Client: What surface of the target does the binder cover?

Consultant: A patch made mostly of loops, rich in charged and aromatic side chains, on a ribonuclease domain-containing protein from Rathayibacter. The binder is a nanobody. All structures and binding effects here are computed, not measured.

Client: These are the sequences, numbered sequentially rather than by an antibody scheme.

Target: MPERPTTLLERLDTTGEKFPNIRGGQTYDNRPEEGYMFLPTARSDGSPISYKEYDLYPKVPGQKRGLERLVTGDDGSAYYTSDHYHNFIQIRGEQ

Starting nanobody: QVQLQESGGGSVQAGGSLTLSCAASGYLYRVELFGWFRQAPGKENEGVAAIDVYDGETTYADSVKGRFTISRDNAKDTVYLRMNSLKPEDTAIYYCASARDGYDIFSGYNYWGQGTQVTVSS

The predicted pose of the binder on its target:
């Protein structure tokens, strides 16, 4: 796993801000869909988890937007995908 | 579950214009590109134009640059291909498609319409 997703996560934890001039901070729709990894829907206490997503890099003009994302849960969890949500590596779980 | 439906095809004289429409419906959340493709008789399918859902950036095949314009109406989930200065070699079945994944502008299209015929007479 590259270092950049962890760098972004630390920035969000300490400042509340994403990387400047890069898309991010919008709701991630975590729903069951064939071929996509389904993330947890609820905390250990049963309350629901809401997710946000962040691009890791700016879009380069004339090129397709990259596939890498950081996805953060409001339970403190964080996930990295390099393949546009098909698979995730867990960075950390519920806090 | 993306559904795409093309319309606006037909016959036109060389030098004429047509506008194709593509109505998109279903779960569009993960769609990153819409594109127009065409397949002429006896030829392989080729990408014609693509539009980025996020920033509206457009890309064109060299053979149609300056003549064709792709656009999108975000409010209606409709993609258009305005074709001007049509030539007999533009005769083809035109397909609307959407992409979620892929590394190139004209790859990774996983939902396709049924196609609409465009015929350009001399």
């Amino acid at each position: 796993m590259p270092e950049r997703p962890t760098t972004l996560l630390e920035r969000l934890d300490t400042t509340g801000e994403k990387f400047p001039n890069i898309r991010g901070g919008q709701t991630y729709d975590n729903r069951p869909e064939e071929g996509y990894m389904f993330l947890p829907t609820a905390r250990s206490d049963g309350s629901p988890i809401s997710y946000k997503e962040y691009d890791l890099y700016p879009k380069v003009p004339g090129q397709k937007r990259g596939l890498e994302r950081l996805v953060t849960g409001d339970d403190g969890s964080a996930y990295y995908t390099s393949d546009h949500y098909h698979n995730f590596i867990q960075i950390r779980g519920e806090q | 579950q993306v559904q795409l439906q093309e319309s606006g095809g037909g016959s036109v004289q060389a030098g004429g214009s047509l506008t194709l429409s593509c109505a998109a419906s279903g779960y569009l959340y993960r769609v990153e590109l819409f594109g127009w493709f065409r397949q002429a008789p006896g030829k392989e399918n080729e990408g014609v134009a693509a539009i980025d859902v996020y920033d509206g950036e457009t890309t064109y095949a060299d053979s149609v640059k300056g003549r064709f314009t792709i656009s999108r109406d975000n409010a209606k989930d409709t993609v258009y291909l305005r074709m001007n200065s049509l030539k007999p070699e533009d005769t083809a079945i035109y397909y609307c498609a959407s992409a979620r994944d892929g590394y190139d502008i004209f790859s990774g299209y996983n939902y396709w319409g049924q196609g609409t015929q465009v015929t350009v007479s001399s």

What do L33Y in CDR1 and R100P and G102R in CDR3 do to the nanobody?

Consultant: L33 rests against target K64, and G102's backbone hydrogen-bonds to it. R100 forms a salt bridge with target E33 and a backbone bond to H84. The variant is less likely to bind, by the model, and has no reliable pose. Proline may distort the loop, but these mutations cannot be separated.

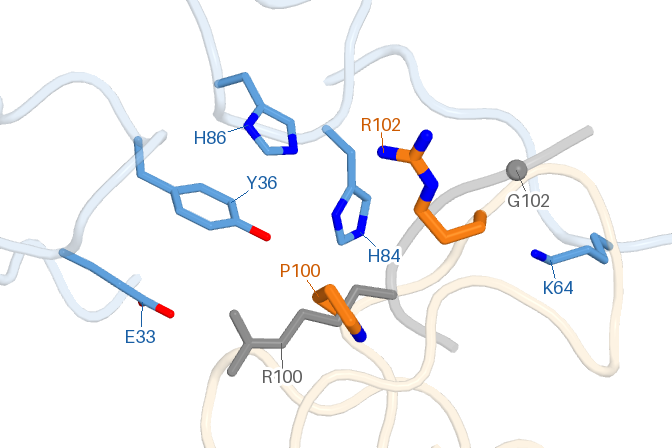
R100P and G102R near target E33, K64 and H84, with old side chains gray, new ones orange and target residues blue. Throughout, dashed lines are the polar contacts of just the one model drawn; a bond that most other predictions lack is treated as absent in the text.

Client: What about R30F in CDR1?

Consultant: R30 pairs with target E33 and lies against Y36. Computed binding is about unchanged, so the baseline stays. Phenylalanine touches target Y85 instead, perhaps offsetting the lost salt bridge.

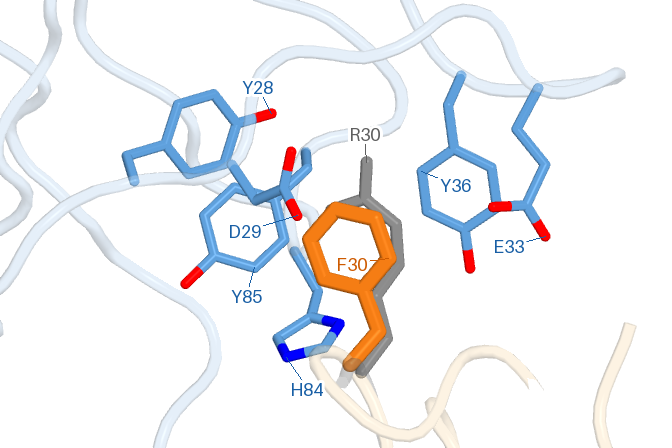
R30F near target E33, Y36 and Y85.

Client: And Y54W in CDR2?

Consultant: Y54 leans on target R23. The mutation is predicted to make little difference and is not kept. Tryptophan also reaches target R65, and binder R30 gains a bond to Y28, without evident benefit.

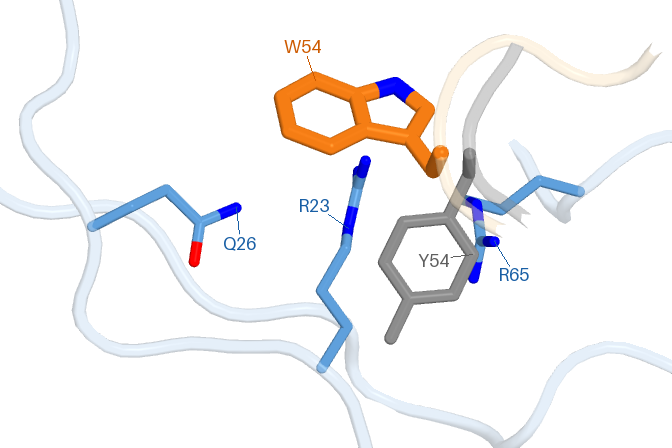
Y54W near target R23 and R65.

Client: How do Y29L, E57G and G102H fare?

Consultant: Y29 contacts target Y28 and D29, hydrogen-bonding to D29's backbone and E53. E57 engages target K59, P61 and G62, while G102 bonds to K64. Computed binding goes down. No dependable pose emerges, possibly because two loops lose polar anchors together.

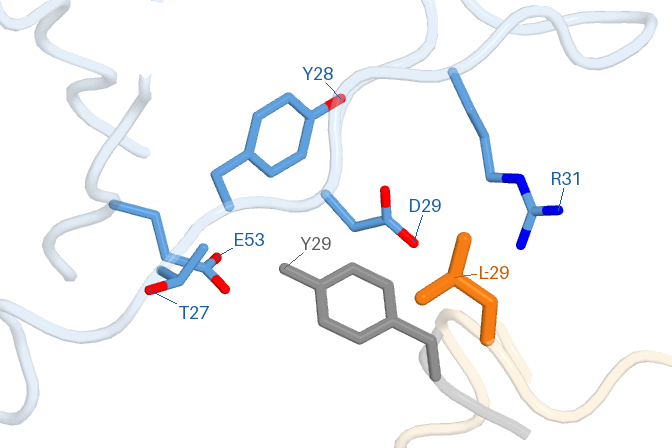
Y29L near target Y28, D29 and E53.

Client: What does R30Y do?

Consultant: It replaces the arginine touching target E33 and Y36. This is predicted to improve binding and becomes the baseline. Tyrosine nestles among target Y28, E33, Y36, H84 and Y85 and hydrogen-bonds to Y28, while binder Y27 gains contact with D29. Since phenylalanine brought no gain, the hydroxyl probably matters.

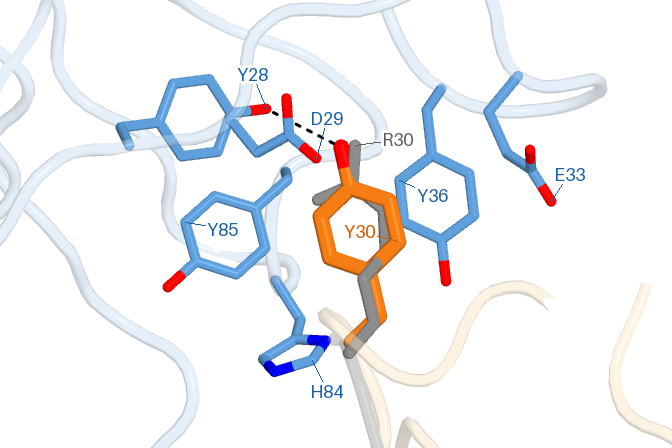
R30Y amid target Y28, E33, Y36, H84 and Y85.

Client: What about L33D, R100T and Y103R?

Consultant: L33 touches target K64 and Y103 touches L67. R100 contacts target E33, Y36 and, through its backbone, H84. This variant is more likely to bind, by the model, and all three mutations carry forward.

D33 forms a salt bridge with target K64, T100 keeps just the backbone bond, and R103 grazes K64. Backbone bonding to that lysine shifts from binder D101 and G102 to S107. The new charge pair plausibly helps, though it is not isolated.

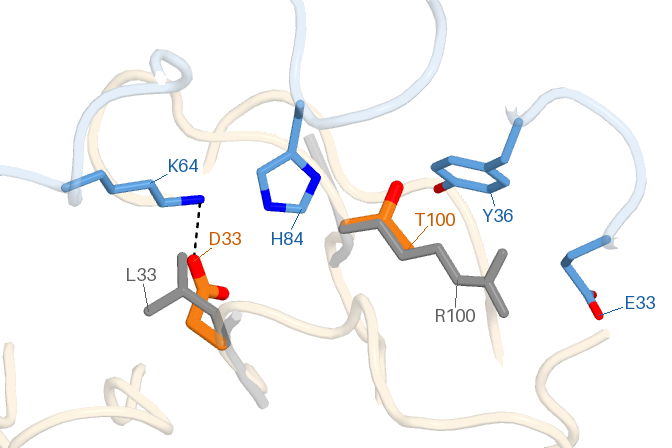
R100T and L33D near target E33, H84 and K64.

Client: And Y27F, Y29L and Y30W in CDR1?

Consultant: Y27 bonds to target D29 and lies against R31 and E33. Y29 bonds to target E53 and T27's backbone, and Y30 to Y28. Computed binding goes down sharply, with no trustworthy pose. Removing three hydroxyls probably dismantles this network, though tryptophan's bulk could contribute.

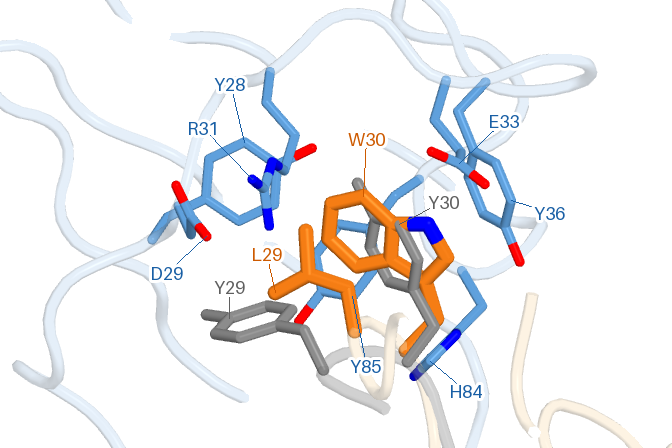
Y30W and Y29L near target Y28, D29 and Y36.

Client: What happens with D104S, I105Y and S107T in CDR3?

Consultant: D104 and I105 only brush target K64, with I105 also near G62. S107's backbone bonds to K64. Together the mutations are predicted to improve binding, giving a new baseline.

Y105 lies along target G62, Q63 and K64 and hydrogen-bonds to K59, while S104 and T107 keep their predecessors' contacts. Binder D52 gains a salt bridge to K59 and D101 recovers its K64 bond, though Y30 leaves H84. The tyrosine is a likely contributor, but credit is shared.

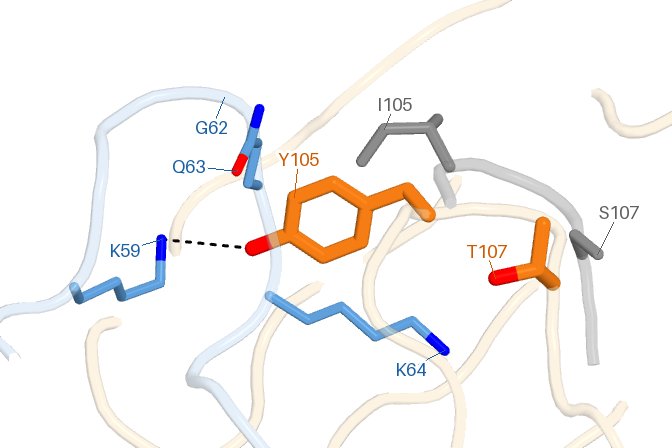
I105Y and S107T beside target K59, G62, Q63 and K64.

Client: How about G102N, R103Y and T107P?

Consultant: G102 skims target K64, R65 and L67, while R103 and T107 bond to K64 through their backbones. The model makes this variant far less likely to bind. N102 touches K64, but both backbone bonds disappear, as do those from binder D101 to K64 and Y105 to K59. Proline lacks an amide hydrogen and restricts the backbone, which may unsettle the loop.

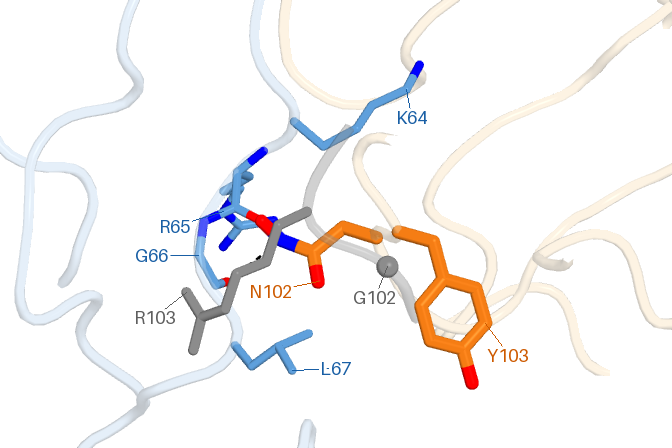
G102N and R103Y near target K64, R65 and L67.

Client: And D101G, S104L and Y109W?

Consultant: D101 hydrogen-bonds to target H86 and, by its backbone, K64. The other two hardly reach K64. Computed binding goes down steeply. G101 merely grazes target L67, L104 and W109 find no stable partner, and binder R103, Y105 and T107 lose their hydrogen bonds. D101 may help position the whole loop.

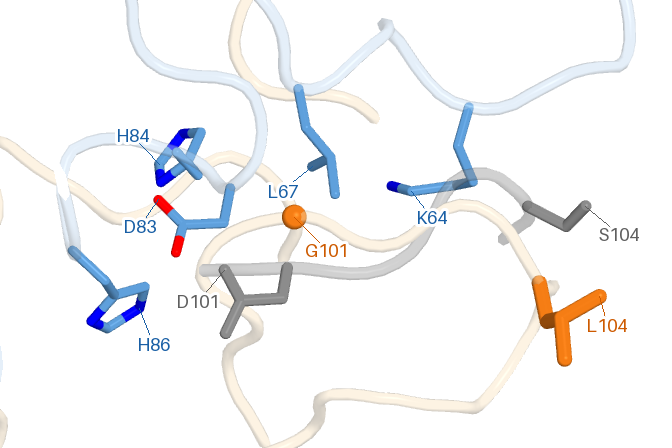
D101G and S104L near target K64, L67 and H86.

Client: What does Y27K do alone?

Consultant: Y27 makes two hydrogen bonds to target D29 and covers R31 and E33. The mutation is predicted to impair binding. Lysine only rests against E33, without a salt bridge, and binder Y29 loses its bonds to T27 and E53. Positive charge apparently cannot replace the ring and hydroxyl.

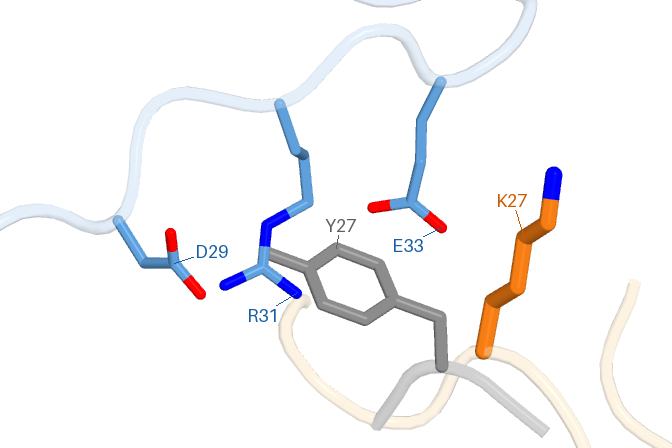
Y27K near target D29, R31 and E33.

Client: What about Y29N, Y54R and G102Y?

Consultant: Y29 bonds to target T27 and E53, Y54 lies on R23 and R65, and G102 skims K64, R65 and L67. This variant is much less likely to bind, by the model, and lacks a credible pose. Asparagine may be too short, and R54 may repel the target arginines.

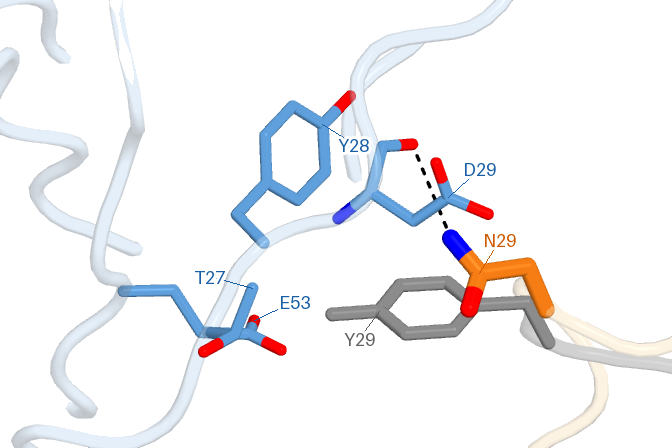
Y29N near target T27, Y28, D29 and E53.

Client: And D101L, G102Y and Y105D?

Consultant: D101 bonds to target K64 and H86, G102 makes only glancing contacts, and Y105 spans K59 and G62 through K64. Computed binding goes down a long way. L101 touches H86 and Y102 touches K64, but D105 makes no lasting contact, and binder R103 and T107 release K64. The added bulk seems a poor substitute for those bonds.

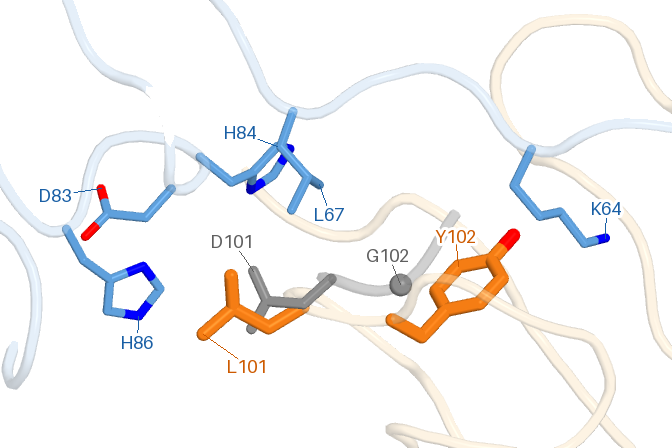
D101L and G102Y near target K64, L67 and H86.

Client: How do Y30R, D33T and Y105L compare?

Consultant: Y30 sits among target Y28, E33, Y36 and Y85, D33 pairs with K64, and Y105 bonds to K59. The set is predicted to impair binding severely. R30 regains the E33 salt bridge but misses Y85, T33 offers K64 an uncharged hydrogen bond, and L105 touches only G62. Binder E32 also loses target R69. These losses probably add up.

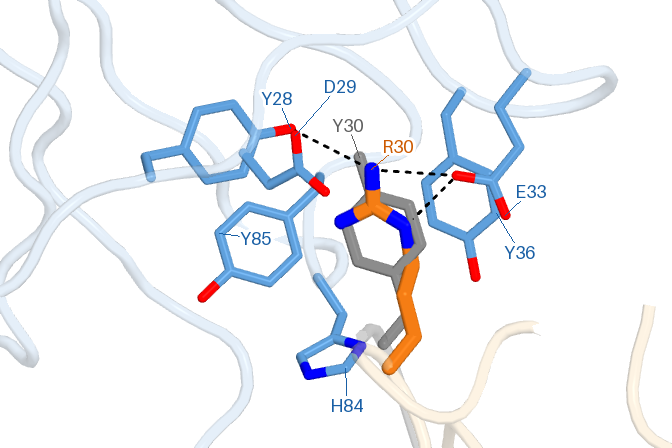
Y30R near target Y28, E33, Y36 and Y85.

Client: What about Y29F, Y54F and D55L?

Consultant: Y29 bonds to target T27 and E53, Y54 covers R23 and R65, and D55 pairs with K59. Computed binding goes down heavily. All three replacements still pack, but position 29 loses its hydrogen bonds, binder D52 and position 55 lose their K59 salt bridges, and D101 and R103 lose their K64 bonds. Packing alone appears insufficient.

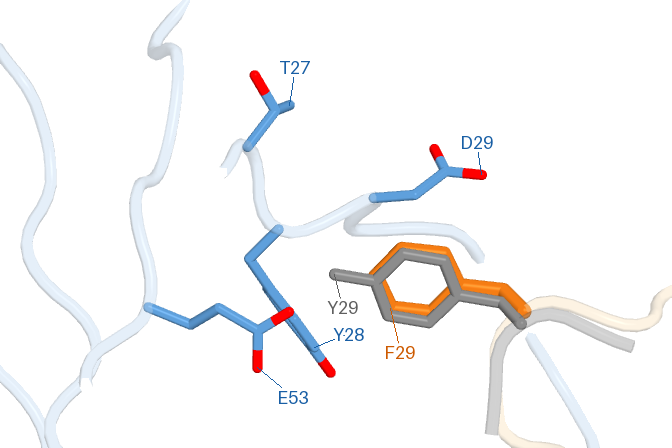
Y29F near target T27, Y28, D29 and E53.

Client: And Y29L, E32P and S104I?

Consultant: Y29 bonds to target T27 and E53, E32 forms salt bridges with R65 and R69 and bonds to H84, and S104 brushes K64. By the model, the variant is far less likely to bind. No convincing pose remains, perhaps because CDR1 loses two anchors and proline constrains it.

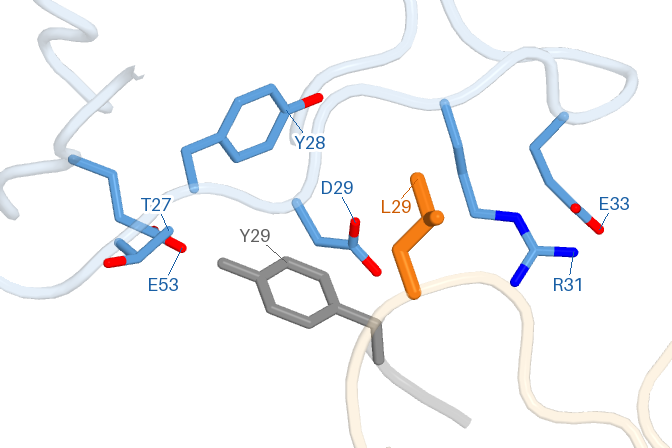
Y29L, laid onto the earlier design's pose, near target T27, Y28, D29 and E53.

Client: Which design comes out best?

Consultant: The one carrying R30Y, L33D, R100T, Y103R, D104S, I105Y and S107T. It is far more likely to bind than the start, by the model, and its interface is confidently predicted.

Final nanobody: QVQLQESGGGSVQAGGSLTLSCAASGYLYYVEDFGWFRQAPGKENEGVAAIDVYDGETTYADSVKGRFTISRDNAKDTVYLRMNSLKPEDTAIYYCASATDGRSYFTGYNYWGQGTQVTVSS

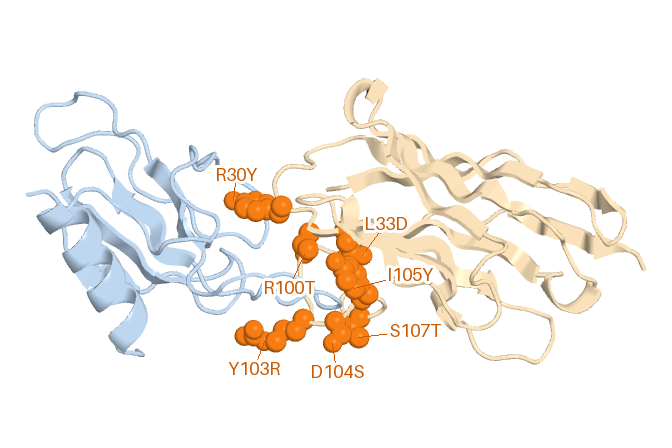
The final complex, with the target pale blue, the binder pale orange and side chains differing from the start as orange spheres.

Client: What does this target want from a binder?

Consultant: The predictions favor tyrosines at binder positions 27, 29 and 30, combining ring packing with hydrogen bonds to target D29, E53 and Y28. They favor acidic side chains facing the target's basic ones: E32 for R65 and R69, D33 for K64, and D52, D55 and E57 for K59. An aromatic at 54 covers target R23 and R65. In CDR3, D101 bonds to target H86, Y105 lies along G62 through K64, and the binder's backbone holds K64 and H84.

They disfavor stripping the CDR1 hydroxyls, neutralizing those acids, enlarging G102 and putting proline into the contact loops. Most of these warnings come from combined mutations, so single positions are less certain. The clearest individual evidence supports tyrosine at 27 and 30.